The target was an mRNA interferase from Gammaproteobacteria, a type of enzyme that cleaves messenger RNA. The sequence used may represent one domain of the protein.

Target sequence: MNRGDVYWVDLNPTQGSEINKQRPCVIVGATPINRARNTVVVVPLSTAARSRPPIVISVQCLGKQVAAICDQIRTVDKSRFMKSAGKLSTEDMDILDDSLRQILSL

The binder was a nanobody (VHH), numbered here sequentially rather than by an antibody scheme.

Starting binder: EVQLVESGGGLVQAGGSLGLSCSASGLDFSENAVGWYRQAPGKQREFVARISFEGYPLYADTVKGRFTISRDNAKNTVYLQMNSLKPEDTAVYYCSSLSGGGENYWGQGTLVTVSS

In silico complex, binder last:
């Protein structure tokens, strides 16, 4: 699991009777940390959200333009990673990095 | 033409054990998470267990410590070992795999009956 890789992730609770929905997420955590821990830091992607830089940015994934919702950065347990969904380009990762720096005041 | 086929269901006494398997054609389990769900008569289908494509398991609280999910990618098969079975485990057990794009594939189900 490397920075820039995209996965379908189950963010729903495992309790109850509903069938889980998956959401695509891009890995933003450092690769050595991802390998050493059971959790990974991700940014969710959405097909429904409109771009609003720097908080919501447009990236290319799943064969189309999608929105990276940078202020929803979070940790996810590795048991919730369902399927690979490709990876973001270097250019999109650079844009994502700039947006994260802005929203986190770095 | 994805097909998931469950097997191993049957009648077992409470406290006993039973192993289920799920095999697939048209879908590569080495690239997909695979889950088990169950539905008792008159109840909603509920999550039981899932194993990620990298082998990380996840269990419902009601089965933790009693059930073990595993995978054999060479056989394109996922297993659910059920121990310390209780009458409330009686249900039809379904195998499911998640595709990219949000579609779920389902098997036809295998009946597990736990008698007291």
């Amino acid at each position: 699991m490397n920075r820039g890789d995209v996965y379908w992730v189950d963010l729903n609770p495992t309790q109850g009777s509903e069938i889980n929905k998956q959401r695509p997420c891009v890995i933003v955590g450092a690769t050595p940390i991802n390998r050493a821990r059971n959790t990974v830091v991700v940014v969710p992607l959405s097909t429904a959200a409109r771009s609003r830089p720097p908080i919501v940015i447009s990236v290319q994934c799943l064969g189309k333009q999608v929105a990276a919702i940078c202020d929803q950065i979070r940790t996810v347990d590795k048991s919730r990673f369902m399927k690979s969904a490709g990876k973001l380009s270097t250019e999109d990762m650079d844009i994502l990095d700039d947006s994260l720096r802005q929203i986190l005041s770095l | 033409e994805v097909q998931l086929v469950e097997s191993g269901g049957g009648l077992v006494q409470a406290g006993g054990s039973l192993g289920l398997s799920c095999s697939a054609s048209g879908l590569d389990f080495s690239e997909n998470a695979v889950g088990w769900y169950r539905q008792a008569p008159g109840k909603q289908r509920e999550f039981v267990a899932r194993i990620s494509f990298e082998g990380y398991p996840l269990y419902a609280d009601t089965v933790k410590g009693r059930f073990t999910i595993s995978r054999d990618n060479a056989k394109n098969t996922v297993y659910l070992q059920m121990n310390s079975l209780k009458p409330e485990d009686t249900a039809v057990y379904y195998c499911s795999s998640l595709s990219g794009g949000g579609e779920n594939y389902w098997g036809q189900g295998t009946l597990v009956t736990v008698s007291s």

The site comprised the target's D10–Q22 loop region and its K78–K83 segment, with nearby strand residue Y7. Initially, the nanobody's framework lay against the loop, CDR1 and CDR2 met the segment, and CDR3 reached both. All structures and binding effects were predicted from modelled interfaces, and none was measured.

## Variant 1: N32D

With N32D in CDR1, the binder was predicted to bind less readily. N32 had formed a hydrogen bond with target K83. Although aspartate might have been expected to pair with that lysine, the variant could not be placed reliably, leaving the loss unexplained. The starting design remained the current lead.

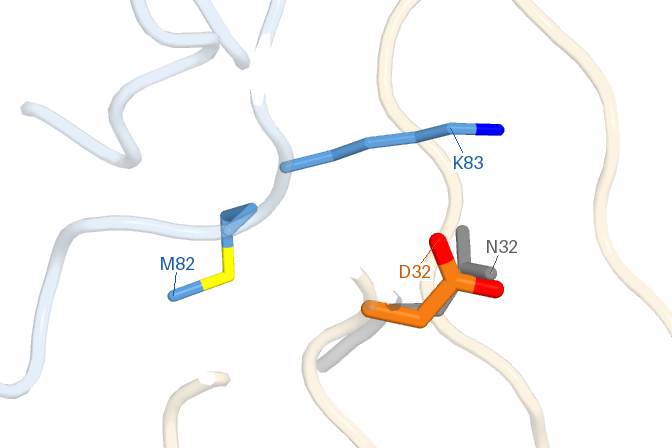
Binder mutation N32D beside target M82 and K83, with the old side chain gray, the new one orange and target residues blue. Throughout, dashed lines are the polar contacts of just the one model drawn; the text counts only contacts that most of the models share.

## Variant 2: L58R and L98V

The double mutant L58R/L98V showed enhanced predicted binding. In CDR2, R58 kept the leucine's contact with target T14, hydrogen-bonded to S79 and packed against R80 despite their like charges. In CDR3, V98 retained target Q22 and M82 and added K83. Binder G100 and N104 also gained hydrogen bonds to target W8 and Q22, respectively. Both mutations were carried forward, although their contributions could not be separated.

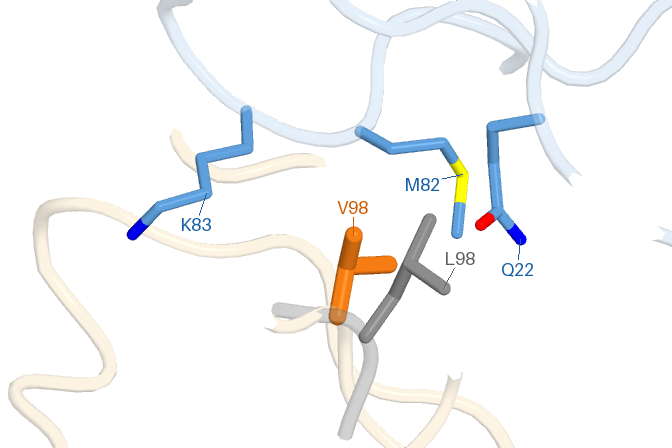
Binder mutation L98V with target Q22, M82 and K83.

## Variant 3: R58D

Modelling indicated that R58D diminished binding. Aspartate removed the like-charge pairing with target R80, but no dependable binding geometry emerged. It may have been too short to replace the arginine's contacts with target T14, S79 and R80. R58 was retained.

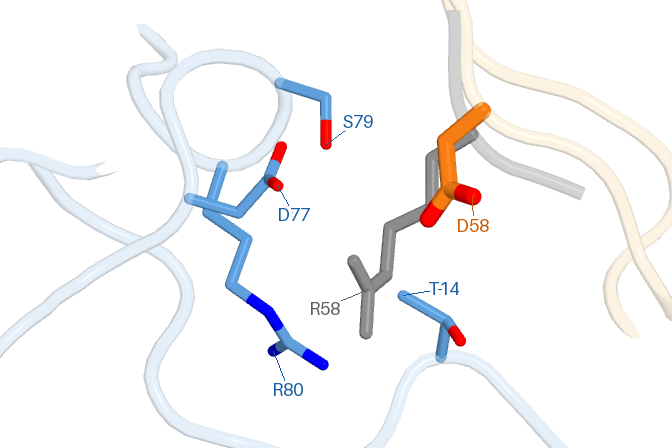
Binder mutation R58D with target T14, D77, S79 and R80.

## Variant 4: N104H

CDR3 was altered by N104H, and the predicted grip on the target loosened greatly. N104 had hydrogen-bonded to target Q22. Histidine can also form such bonds, but the modelled complex was too uncertain to show why it fared poorly. The mutation was dropped.

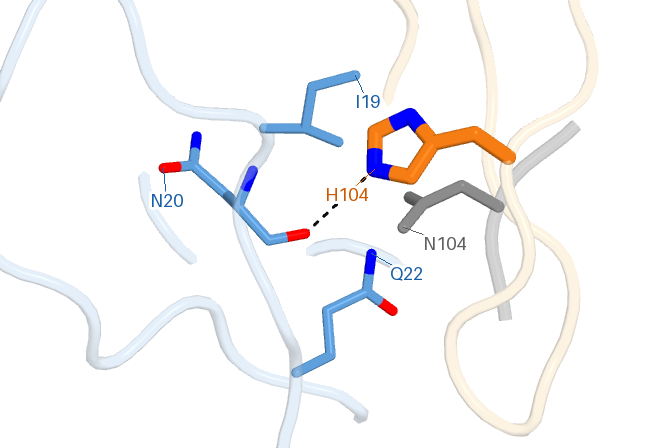
Binder mutation N104H with target I19, N20 and Q22.

## Variant 5: P57D

Carrying P57D in CDR2, the binder was expected to engage the target less readily. P57 had only grazed target S79, and the variant's placement was uncertain. Proline restricts the backbone, so its role may have been to shape CDR2. The current lead was unchanged.

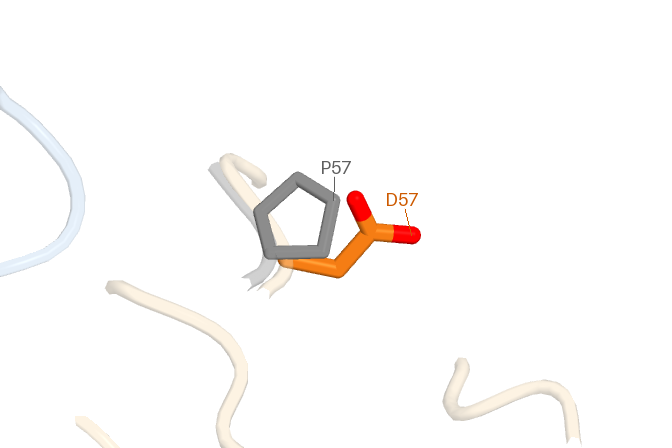
Binder mutation P57D, with no target residue close enough to be drawn.

## Variant 6: G100E

The CDR3 mutant G100E had improved predicted binding. E100 preserved the glycine's backbone hydrogen bond to target W8 and added packing against K83. That added contact, with an acidic side chain near a lysine, plausibly explained the gain. This variant became the current lead.

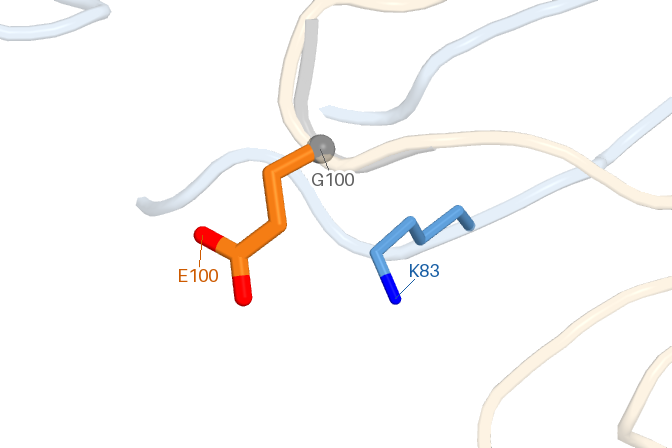
Binder mutation G100E with target K83.

## Variant 7: E103G and N104Y

Together, E103G and N104Y were estimated to boost binding. E103 had made no stable contact, and G103 only brushed target K21 and Q22. Y104 kept the hydrogen bond to Q22, added one to the N20 backbone and packed against I19, N20 and Q22.

The backbones of binder G101 and G102 gained hydrogen bonds to target K21 and Q22, respectively, while E100 lost its contacts with W8 and K83. CDR3 appeared to have resettled against the target loop, perhaps helped by both glycine's flexibility and tyrosine's broad ring. Both mutations were kept.

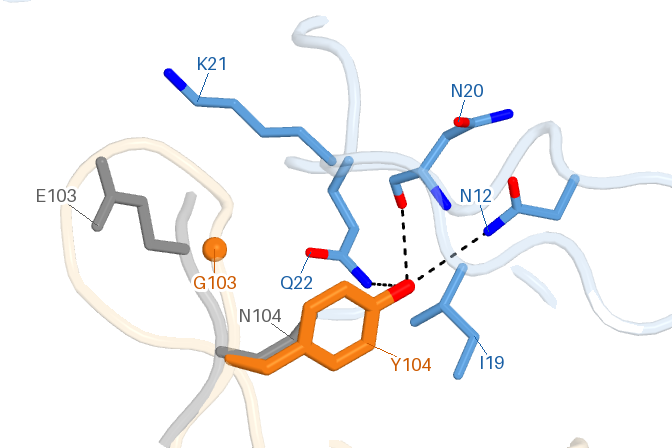
Binder mutations N104Y and E103G with target N12, I19, N20, K21 and Q22.

## Variant 8: S52F and G102T

The binder was changed by S52F and G102T, and its modelled hold weakened sharply. In CDR2, S52 had rested against target S79. F52 instead met Y7, F81, M82 and K83, apparently displacing binder F53 from the latter pair. T102 lost the glycine's backbone hydrogen bond with target Q22. Either change could have caused the decline, and neither was kept.

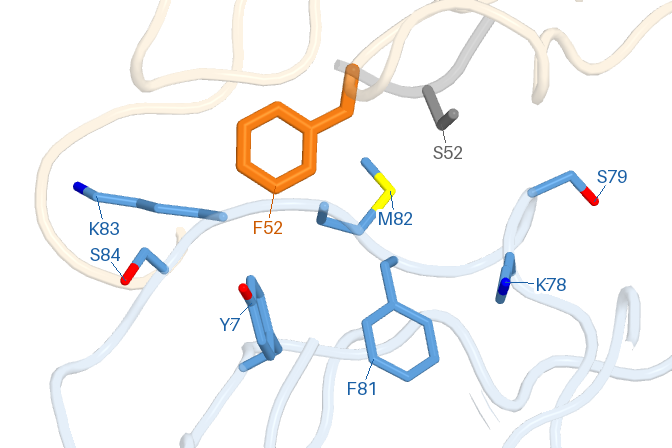
Binder mutation S52F with target Y7, K78, S79 and F81–S84.

## Variant 9: Y56F and Y104V

With Y56F and Y104V, the binder was predicted to bind less well. In CDR2, F56 preserved the tyrosine's packing against target K78 and S79. V104 retained only target I19, losing the contacts with N20 and Q22, and the backbone bonds from binder G101 and G102 disappeared. These losses pointed to position 104, although the mutations were not tested separately. Both tyrosines were retained.

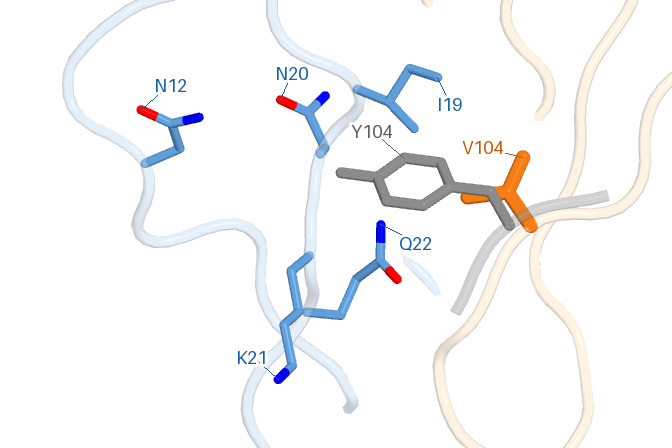
Binder mutation Y104V with target N12, I19, N20, K21 and Q22.

## Variant 10: G102K

The mutant G102K showed greatly diminished predicted binding. K102 packed against target W8 but lost the backbone pairing with Q22, and binder G101 lost its bond to K21. As with the earlier threonine, a side chain here seemed to prevent the close approach or backbone shape that glycine allowed. G102 was retained.

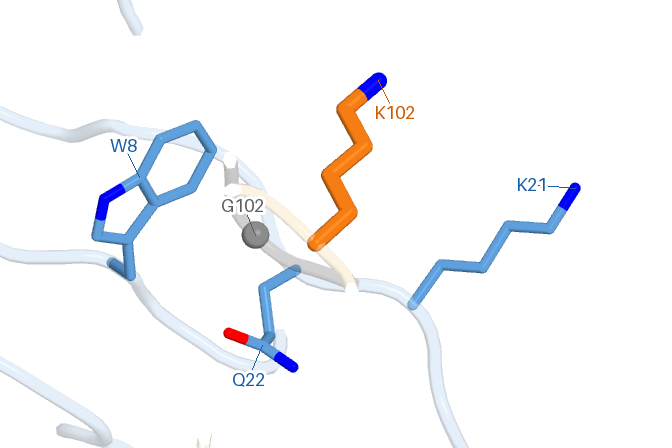
Binder mutation G102K with target W8, K21 and Q22.

## Variant 11: A33I and R50Y

Modelling suggested that A33I with R50Y reduced binding severely. In CDR1, A33 had packed against target M82 and paired with its backbone. In CDR2, R50 had also contacted M82 and formed a salt bridge with D10. No credible complex was obtained, so crowding of M82 by the branched and aromatic replacements was only a possible explanation. Both were discarded.

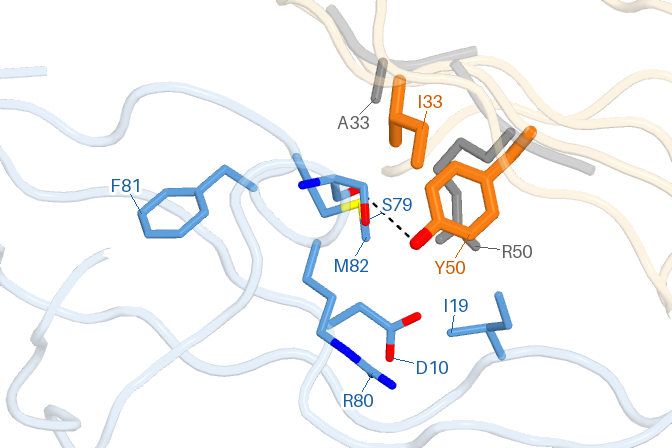
Binder mutations R50Y and A33I with target D10, I19 and S79–M82.

## Variant 12: R50N

The binder was altered by R50N, which tightened its predicted grip. N50 kept the contact with target M82 but gave up the salt bridge with D10, which was therefore dispensable at this position. Binder F53 gained target M1 and lost K83, and G101 lost its bond to K21. These contacts did not clearly explain the gain, though a compact polar residue may have fitted more easily. R50N was carried forward.

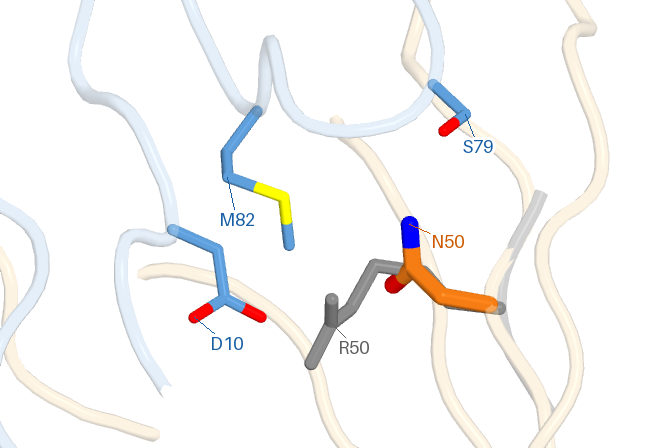
Binder mutation R50N with target D10, S79 and M82.

## Variant 13: G103N

Bearing G103N, the binder was expected to bind about as before. N103 packed against target K21, which glycine had scarcely reached, without evident benefit. Position 103 thus tolerated a small polar side chain, but the current lead kept glycine.

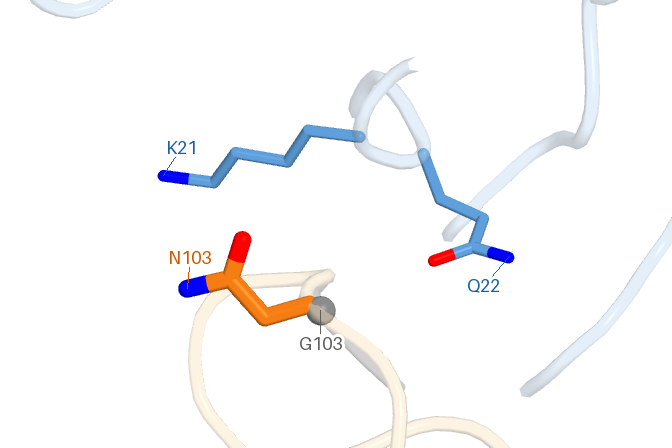
Binder mutation G103N with target K21 and Q22.

## Variant 14: S52T

The mutant S52T showed stronger predicted binding. T52 packed against target S79, as serine had. Binder N50 exchanged its M82 contact for a hydrogen bond to the S79 backbone, while F53 lost target M1 and F81. The added methyl group may have settled CDR2 against S79 without the intrusion seen with phenylalanine. This variant became the current lead.

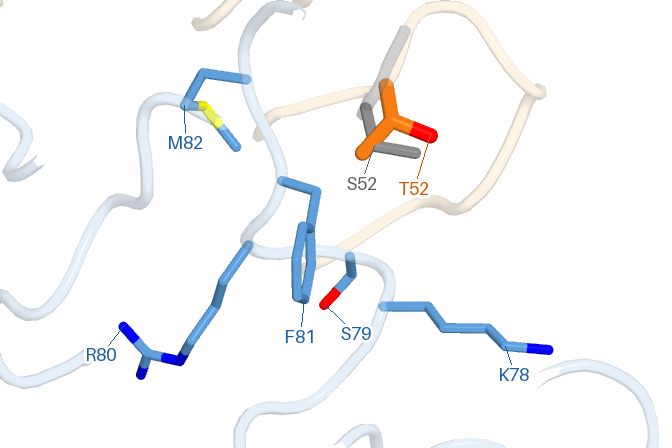
Binder mutation S52T with target K78–M82.

## Variant 15: R58L and G101D

The combination of R58L and G101D was estimated to lower binding substantially. In the current lead, R58 formed a salt bridge with target D10 and packed against S79 and R80, whereas L58 only skimmed T14 and S79. D101, like the glycine before it, made marginal contact.

Binder N50 lost its bond to target S79, and Y104 lost a hydrogen bond to N12 and its packing against N20. A new salt bridge between binder E100 and target K83 did not compensate. Losing arginine probably mattered, but D101 may also have disturbed CDR3. Neither mutation was kept.

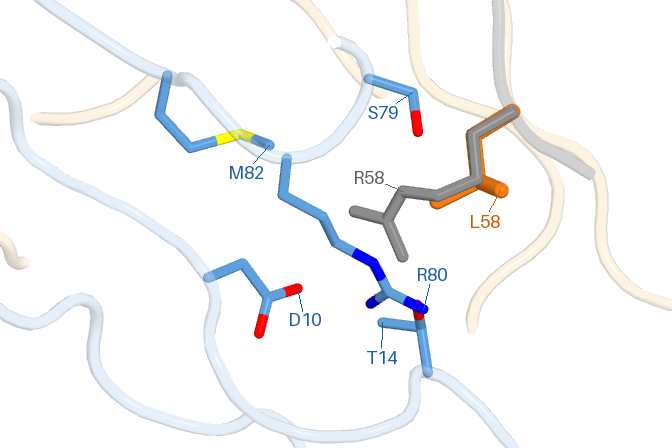
Binder mutation R58L with target D10, T14, S79, R80 and M82.

## Variant 16: Y104E

The binder was modified by Y104E, and its computed hold loosened markedly. E104 still contacted target N20 and hydrogen-bonded to its backbone, but lost N12, I19 and Q22. Binder G102 also lost its pairing with Q22. Glutamate apparently could not replace the ring's coverage of this loop, and Y104 was retained.

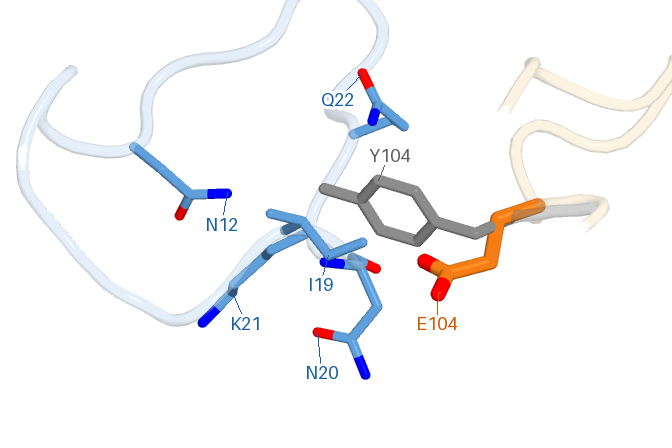
Binder mutation Y104E with target N12, I19, N20, K21 and Q22.

## Final design and target preferences

Variant 14 was the best design overall, carrying R50N, S52T, L58R, L98V, G100E, E103G and N104Y. Its predicted binding was far better than that of the starting nanobody, and its interface was modelled with confidence.

Final binder: EVQLVESGGGLVQAGGSLGLSCSASGLDFSENAVGWYRQAPGKQREFVANITFEGYPRYADTVKGRFTISRDNAKNTVYLQMNSLKPEDTAVYYCSSVSEGGGYYWGQGTLVTVSS

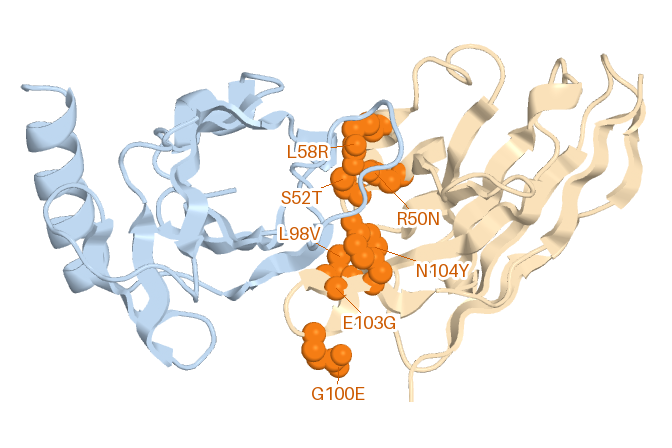
The final complex, with the target pale blue, the binder pale orange and side chains that differ from the start shown as orange spheres.

At the target's N12–Q22 loop, the predictions favored tyrosine at binder position 104, combining broad packing with hydrogen bonding, and glycine at 102 for backbone pairing with Q22. Position 103 accepted glycine or asparagine. Binder V98 bridged target W8, Q22 and M82, while the unvaried framework residues Y37, R45 and W106 surrounded target I19.

Along the target's K78–K83 segment, the predictions favored compact polar residues at binder positions 50 and 52, and arginine at 58, within reach of target D10. Binder N32, A33, F53 and Y56 completed this surface, with P57 possibly supporting CDR2. E100 helped when introduced but made no steady contact in the final model.

The predictions disfavored aspartate at binder positions 32, 57 and 58, histidine or glutamate at 104, and lysine at 102. Larger residues at 33, 50, 52 and 102, and valine at 104, also fared poorly in paired changes, where individual effects remained uncertain. Overall, they favored close fit and preserved backbone hydrogen bonds over simply placing opposite charges near the target's basic residues.